# Nanobody substitutions against a DUF3168 protein

The target is a DUF3168 domain-containing protein from Sphingomonadaceae, and the sequence used may be one domain of it. The binding site consists mostly of β-strands and loops, with aromatic and aliphatic side chains lying among several arginines.

Target sequence: MEEALRDLLLIAAPIAGVVGRRIDWGVRSQGSALPAITLHQIGGNPTMLLDGPADWERDRIQIDCLGRTYKASRDLADAIAGRRGVLVGYRGDHKGHRLRTFVVGRRSDNDSDTVGPVFRASIDVMIWHTPSPME

Starting nanobody: QVQLQESGGGLVQPGGSLRLSCAASGSTSIIKFMGWYRQDPGKGRELVALIFSDGEIDYAGSVKGRFTISRDNAKNTVYLEMSSLKPEDTAVYYCNALERRPGYYTEEFWGQGTQVTVSS

All structures and binding outcomes here are computer predictions, not measurements. Residues are numbered sequentially along each chain, rather than by an antibody scheme. Each round makes substitutions in the template, the best design so far, and is compared with it.

## 1. Y59A and Y105P

With Y59A and Y105P, computed binding goes down. In the template, CDR2 Tyr59 only grazes target Asp55, while CDR3 Tyr105 rests against target Val103 and Arg106. The variant cannot be placed reliably. Proline may distort CDR3, but either substitution could be responsible.

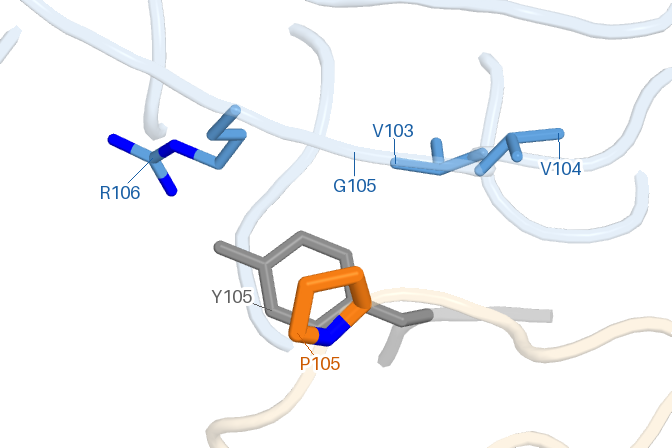
Y105P near target Val103 and Arg106, with the old side chain gray, the new one orange and target residues blue. Here and below, any dashes link polar atoms that lie close in one sampled model; some don't hold up in repeat predictions, and the text doesn't count them.

## 2. Y105I

Y105I alone gives a predicted gain and becomes the template. The side chain's contacts shift from target Val103 and Arg106 to Val104 and Gly105. A compact, branched hydrophobic group plausibly fits this stretch of strand better than a long phenol.

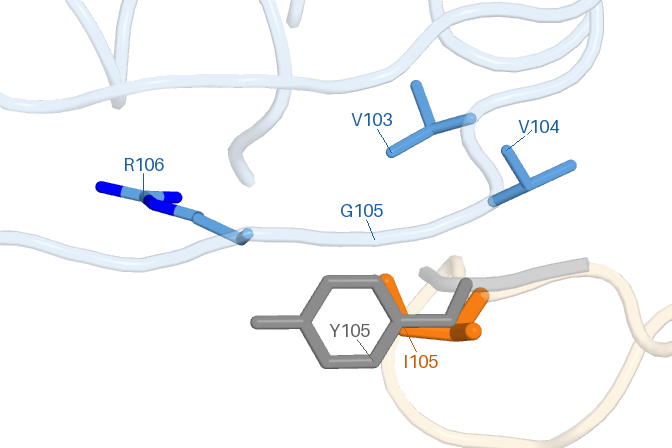
Y105I beside target Val103 through Arg106.

## 3. E56Q and Y104M

E56Q with Y104M is predicted to destabilize the complex severely. CDR2 Glu56 normally forms salt bridges with target Arg98 and Arg100, and CDR3 Tyr104 lies against target Gly82, Arg83 and Val88. A charge and a ring disappear together, and no dependable pose shows which matters.

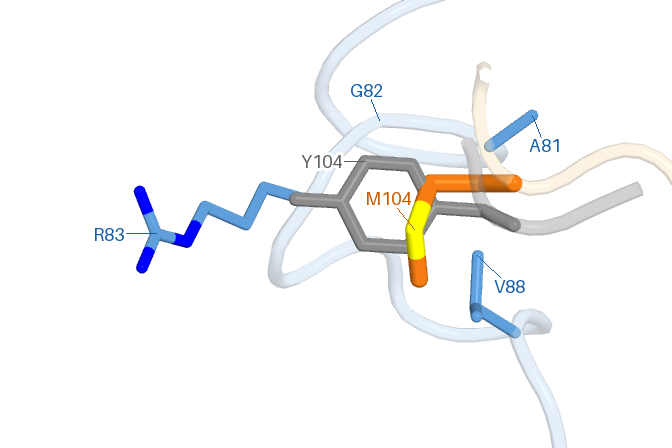
Y104M near target Gly82, Arg83 and Val88.

## 4. T106W

T106W brings a large predicted loss. CDR3 Thr106 touches target Phe102 and makes a backbone-to-backbone hydrogen bond with target Val103. The variant's pose is uncertain, but an indole is probably too bulky where the two main chains come so close.

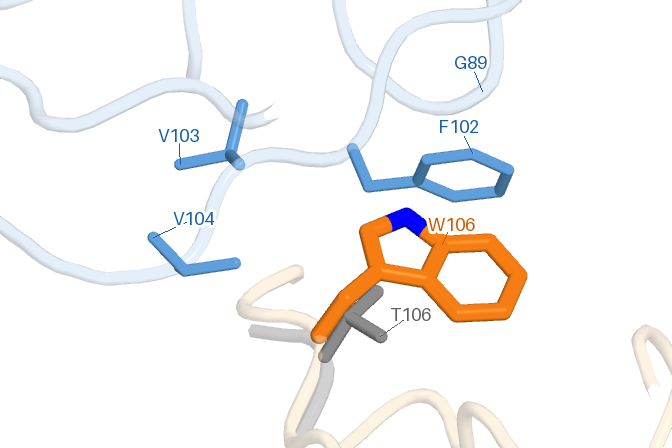
T106W beside target Phe102 and Val103.

## 5. Y104R

With Y104R, the nanobody is less likely to bind, by the model. Tyrosine's contacts with target Gly82, Arg83 and Val88 give way to an unresolved pose. A flexible, positive side chain may be unwelcome next to Arg83.

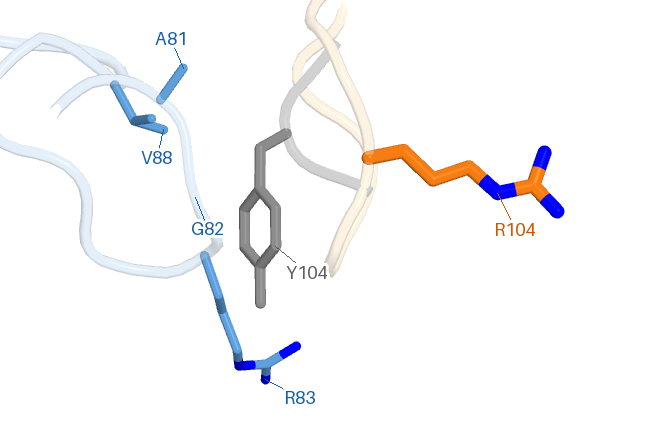
Y104R near target Gly82, Arg83 and Val88.

## 6. Y59D and Y104F

Under Y59D and Y104F, the modelled interface deteriorates sharply and no trustworthy pose emerges. Phenylalanine removes only the hydroxyl from the ring facing target Gly82, Arg83 and Val88. Aspartate puts negative charge near target Asp55, which could repel it, but the effects cannot be separated.

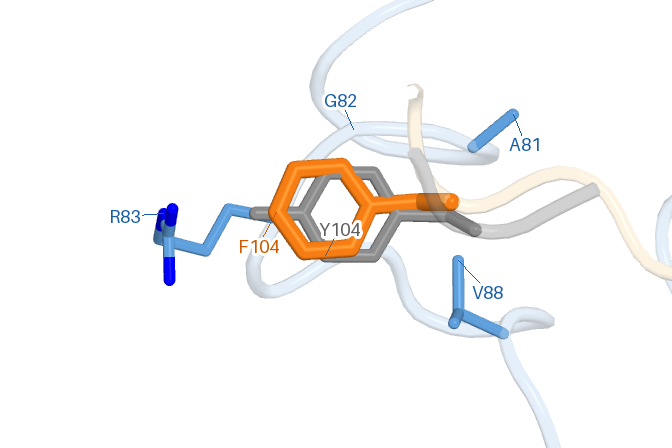
Y104F near target Gly82, Arg83 and Val88.

## 7. E56T

E56T leaves computed binding about level, and the template stays. The salt bridges to target Arg98 and Arg100 vanish, with threonine just brushing target Trp56 and Arg100. Binder Ser62 also loses contact with target Leu50. These bridges seem dispensable, perhaps because exposed charges are nearly as well satisfied by water.

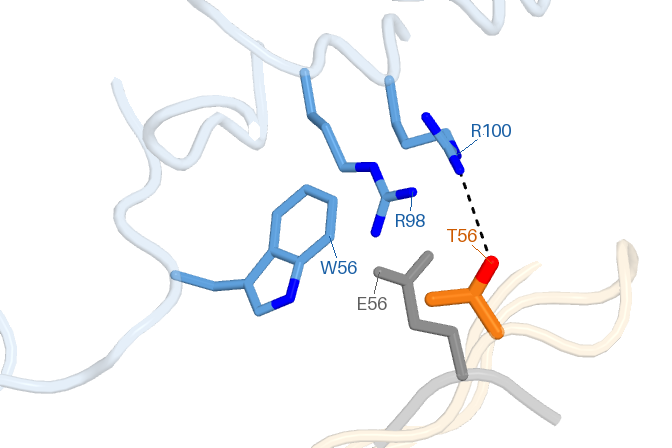
E56T with target Trp56, Arg98 and Arg100.

## 8. L98D and E108W

Computed binding drops steeply with L98D and E108W, both in CDR3. Leu98 sits against target Phe102 and Met126, and Glu108 pairs with target Arg58. The variant has no reliable pose. Putting charge on a hydrophobic patch and removing a salt bridge could each be costly.

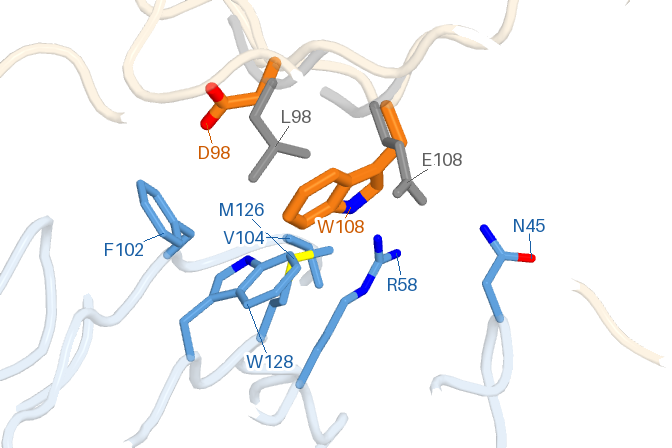
L98D and E108W laid onto the earlier design's pose, near target Arg58, Phe102 and Met126.

## 9. F52Y and I105M

F52Y with I105M makes no appreciable predicted difference and is not kept. CDR2 Phe52 contacts target Trp56, Arg100, Phe102 and Trp128, whereas tyrosine contacts Arg91 and Arg100. Methionine retains target Val104 and Gly105 and adds Arg106. Among other shifts, binder Tyr37 gains a hydrogen bond to target Trp128, so gains may offset losses.

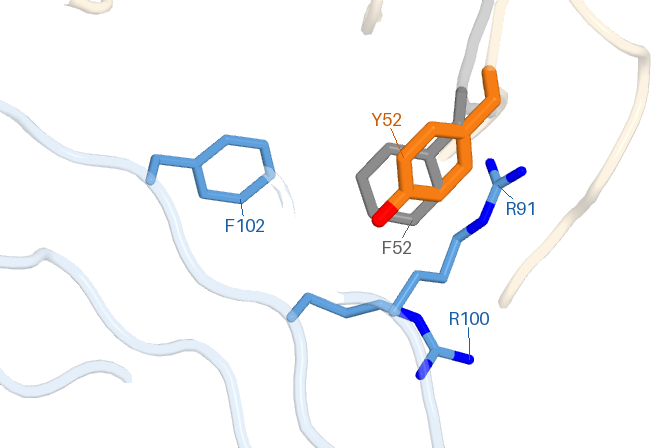
F52Y near target Arg91, Arg100 and Phe102, with the old binder laid onto the new pose.

## 10. E56S and D58Q

E56S and D58Q produce a heavy predicted loss, with no credible pose. Besides Glu56's salt bridges, this alters CDR2 Asp58, which lies against target Asp55 and Trp56 despite sharing Asp55's charge. The tolerance of E56T casts suspicion on D58Q, though it is not tested alone.

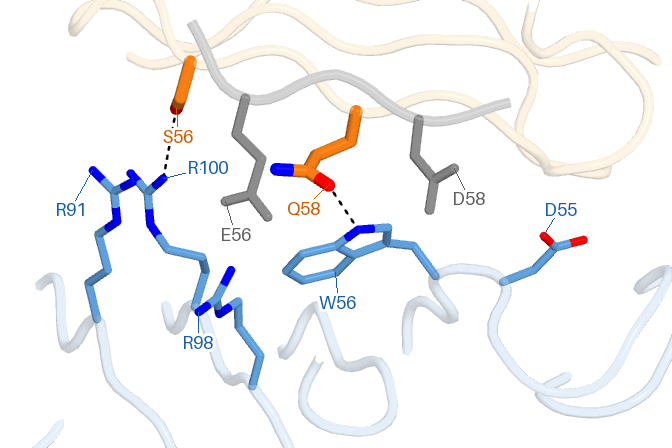
E56S and D58Q near target Asp55, Trp56, Arg98 and Arg100.

## 11. E56I

The modelled interface is about as good with E56I, which is not carried forward. Isoleucine leans on target Trp56 instead of bridging to Arg98 and Arg100, and binder Glu46 and Ser62 lose touch with target Leu50. Again, position 56 does not appear to need a charge.

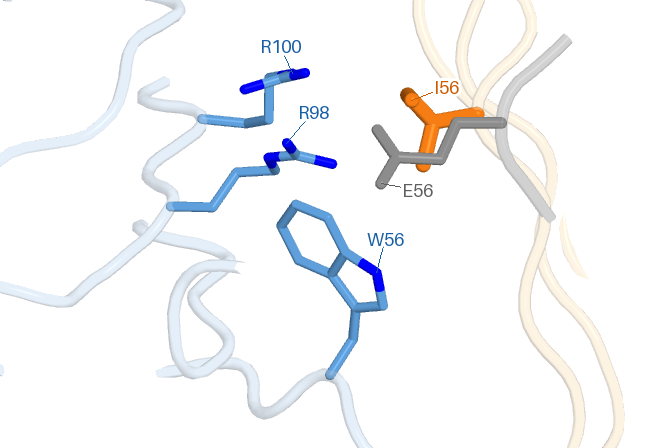
E56I with target Trp56, Arg98 and Arg100.

## 12. F33K and L98V

F33K with L98V makes binding much less likely, by the model. CDR1 Phe33 normally meets target Trp128, and Leu98 meets target Phe102 and Met126. The new pose is uncertain, but a charged lysine and a shorter valine would probably both cover this hydrophobic surface less well.

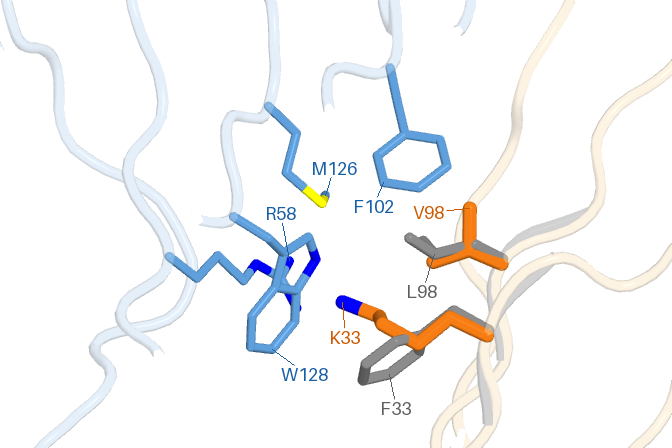
F33K and L98V laid onto the earlier design's pose, near target Phe102, Met126 and Trp128.

## 13. Y104P

Y104P is predicted to stabilize the complex and joins the template. Proline keeps the contacts with target Gly82 and Val88 and exchanges Arg83 for Ala81. Binder Glu56 also gains a hydrogen bond to target Trp56. The small ring may nestle closer while stiffening CDR3 in a suitable shape.

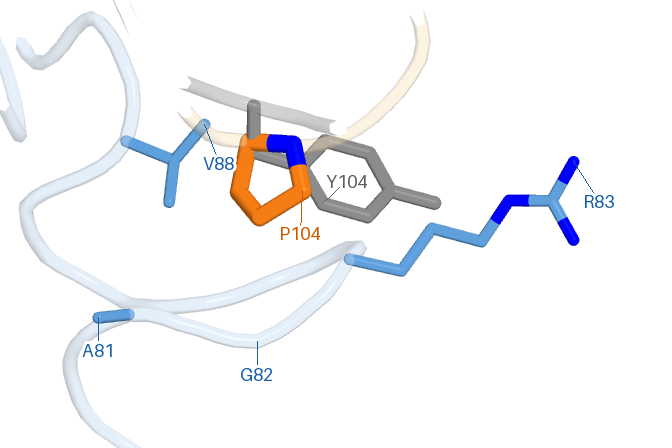
Y104P with target Ala81, Gly82, Arg83 and Val88.

## 14. P104H

With P104H, computed binding falls. Histidine gives up target Ala81 and returns to tyrosine's partners, Gly82, Arg83 and Val88. The hydrogen bond to target Trp56 from binder Glu56 is lost, while one from Asp58 appears. The result supports a preference for proline's compactness or rigidity.

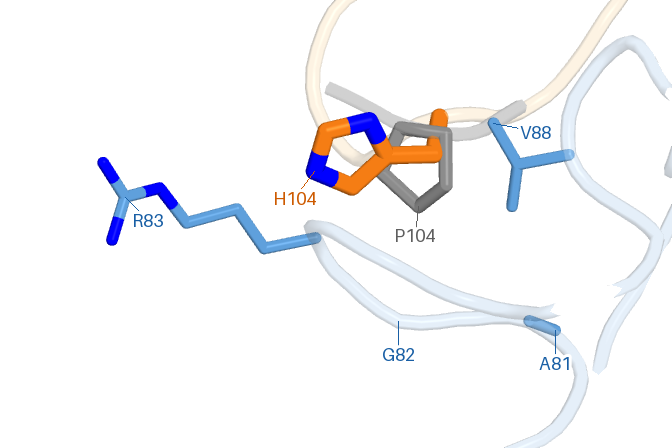
P104H with target Ala81, Gly82, Arg83 and Val88.

## 15. N96D and R100G

N96D and R100G, both in CDR3, greatly destabilize the predicted complex, leaving no reliable pose. Binder Asn96 and Arg100 make only glancing contact with target Arg58 and Val88, respectively, so contacts do not explain the loss. A change in loop shape is one possibility.

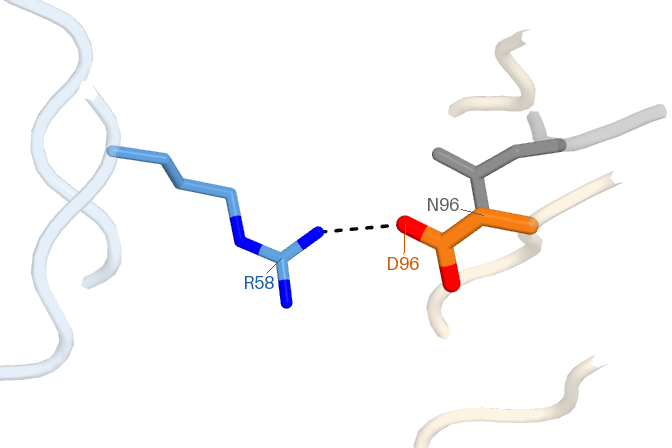
N96D near target Arg58.

## 16. K32Q and T106N

The modelled interface improves with K32Q and T106N, and both enter the template. CDR1 Gln32 touches target Phe102 as lysine does, without bringing positive charge to an arginine-rich site. Asn106 gives up threonine's Phe102 contact but keeps the main-chain bond to target Val103 and adds a side-chain hydrogen bond to that backbone.

Elsewhere, binder Phe33 gains target Phe102 and Met126, binder Phe52 loses Phe102, and binder Asn96 hydrogen-bonds to target Arg58. Neither substitution can take sole credit.

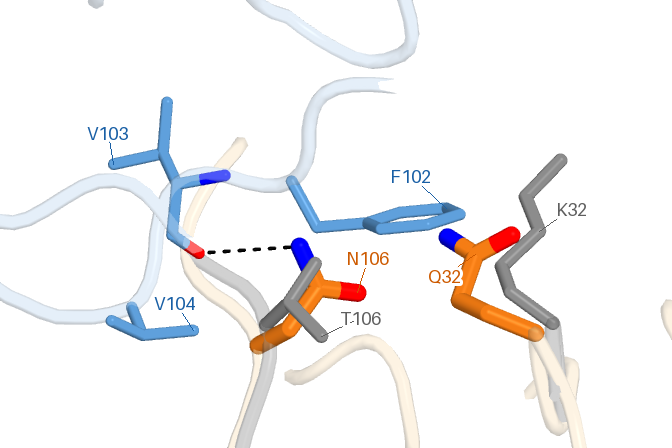
K32Q and T106N near target Phe102, Val103 and Val104.

## 17. N106D

Computed binding holds steady with N106D, so the template keeps asparagine. Aspartate preserves the main-chain bond to target Val103 but loses the side-chain one, while binder Lys64 gains a salt bridge to target Asp55. Either the side-chain bond contributes little or the new bridge compensates.

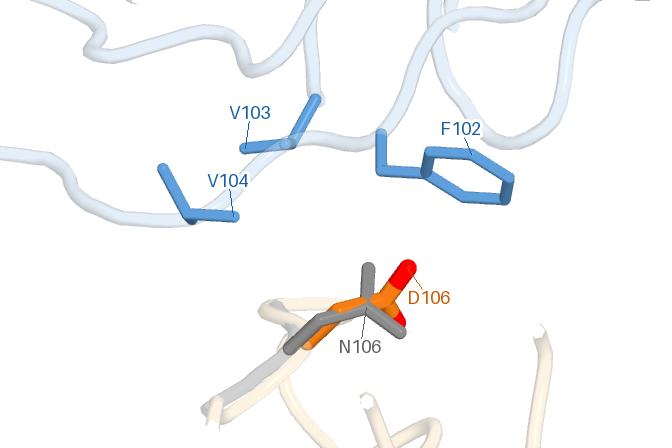
N106D beside target Phe102, Val103 and Val104.

## 18. F52L

F52L causes a major predicted loss. Phenylalanine lies against target Trp56, Arg100 and Trp128, while leucine scarcely reaches Arg100. Binder Glu56 also loses its hydrogen bond to target Trp56, and a salt bridge from binder Lys64 to target Asp55 does not make up the deficit. Since tyrosine is tolerated in round 9, this position probably needs an aromatic ring.

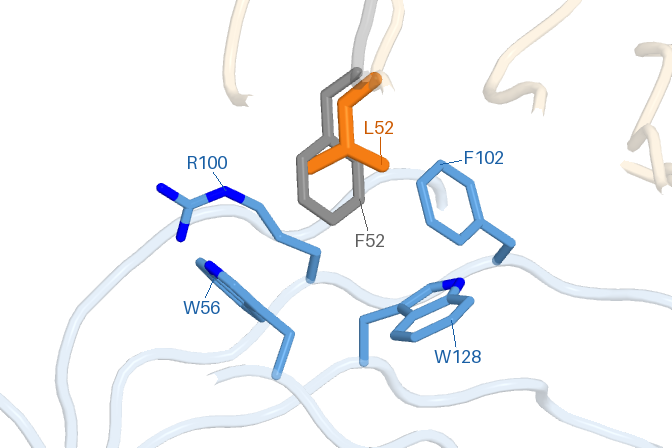
F52L with target Trp56, Arg100, Phe102 and Trp128.

## What the predictions favor

The best design, from round 16, carries K32Q, Y104P, Y105I and T106N. Its predicted binding is far better than the starting nanobody's, and its interface is modelled with confidence.

Final nanobody: QVQLQESGGGLVQPGGSLRLSCAASGSTSIIQFMGWYRQDPGKGRELVALIFSDGEIDYAGSVKGRFTISRDNAKNTVYLEMSSLKPEDTAVYYCNALERRPGPINEEFWGQGTQVTVSS

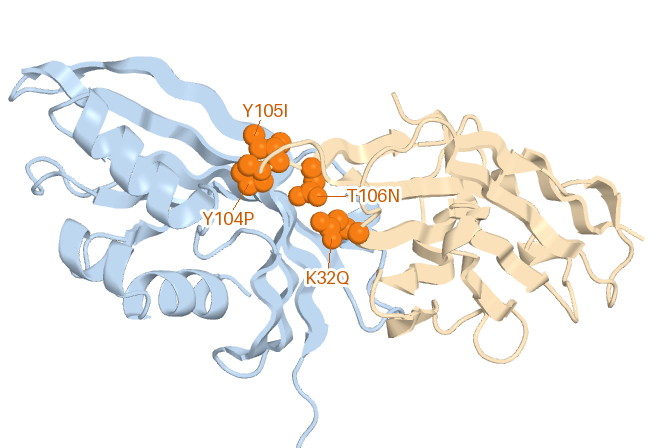
The final complex, with the target pale blue, the binder pale orange and side chains that differ from the start as orange spheres.

The predictions favor hydrophobic cover for target Trp56, Phe102, Met126 and Trp128, supplied by binder Phe33, Leu47, Leu50, Phe52 and Leu98. The clearest evidence is for an aromatic ring at 52. In CDR3, they favor proline at 104, an aliphatic side chain at 105, and a small polar residue at 106 that preserves the backbone bond to target Val103.

Around this core, binder Asp54 pairs with target Arg91 and Arg100, Glu108 pairs with target Arg58, and Asp58 hydrogen-bonds to the backbone of target Asp55 and Trp56. None is tested alone, so keeping them is the cautious choice. Binder position 56 accepts threonine or isoleucine as readily as glutamate.

The substitutions to avoid are leucine at 52, arginine or histidine at 104, and tryptophan at 106. Charge at 33 or 98 also looks unfavorable, although that evidence comes only from paired substitutions.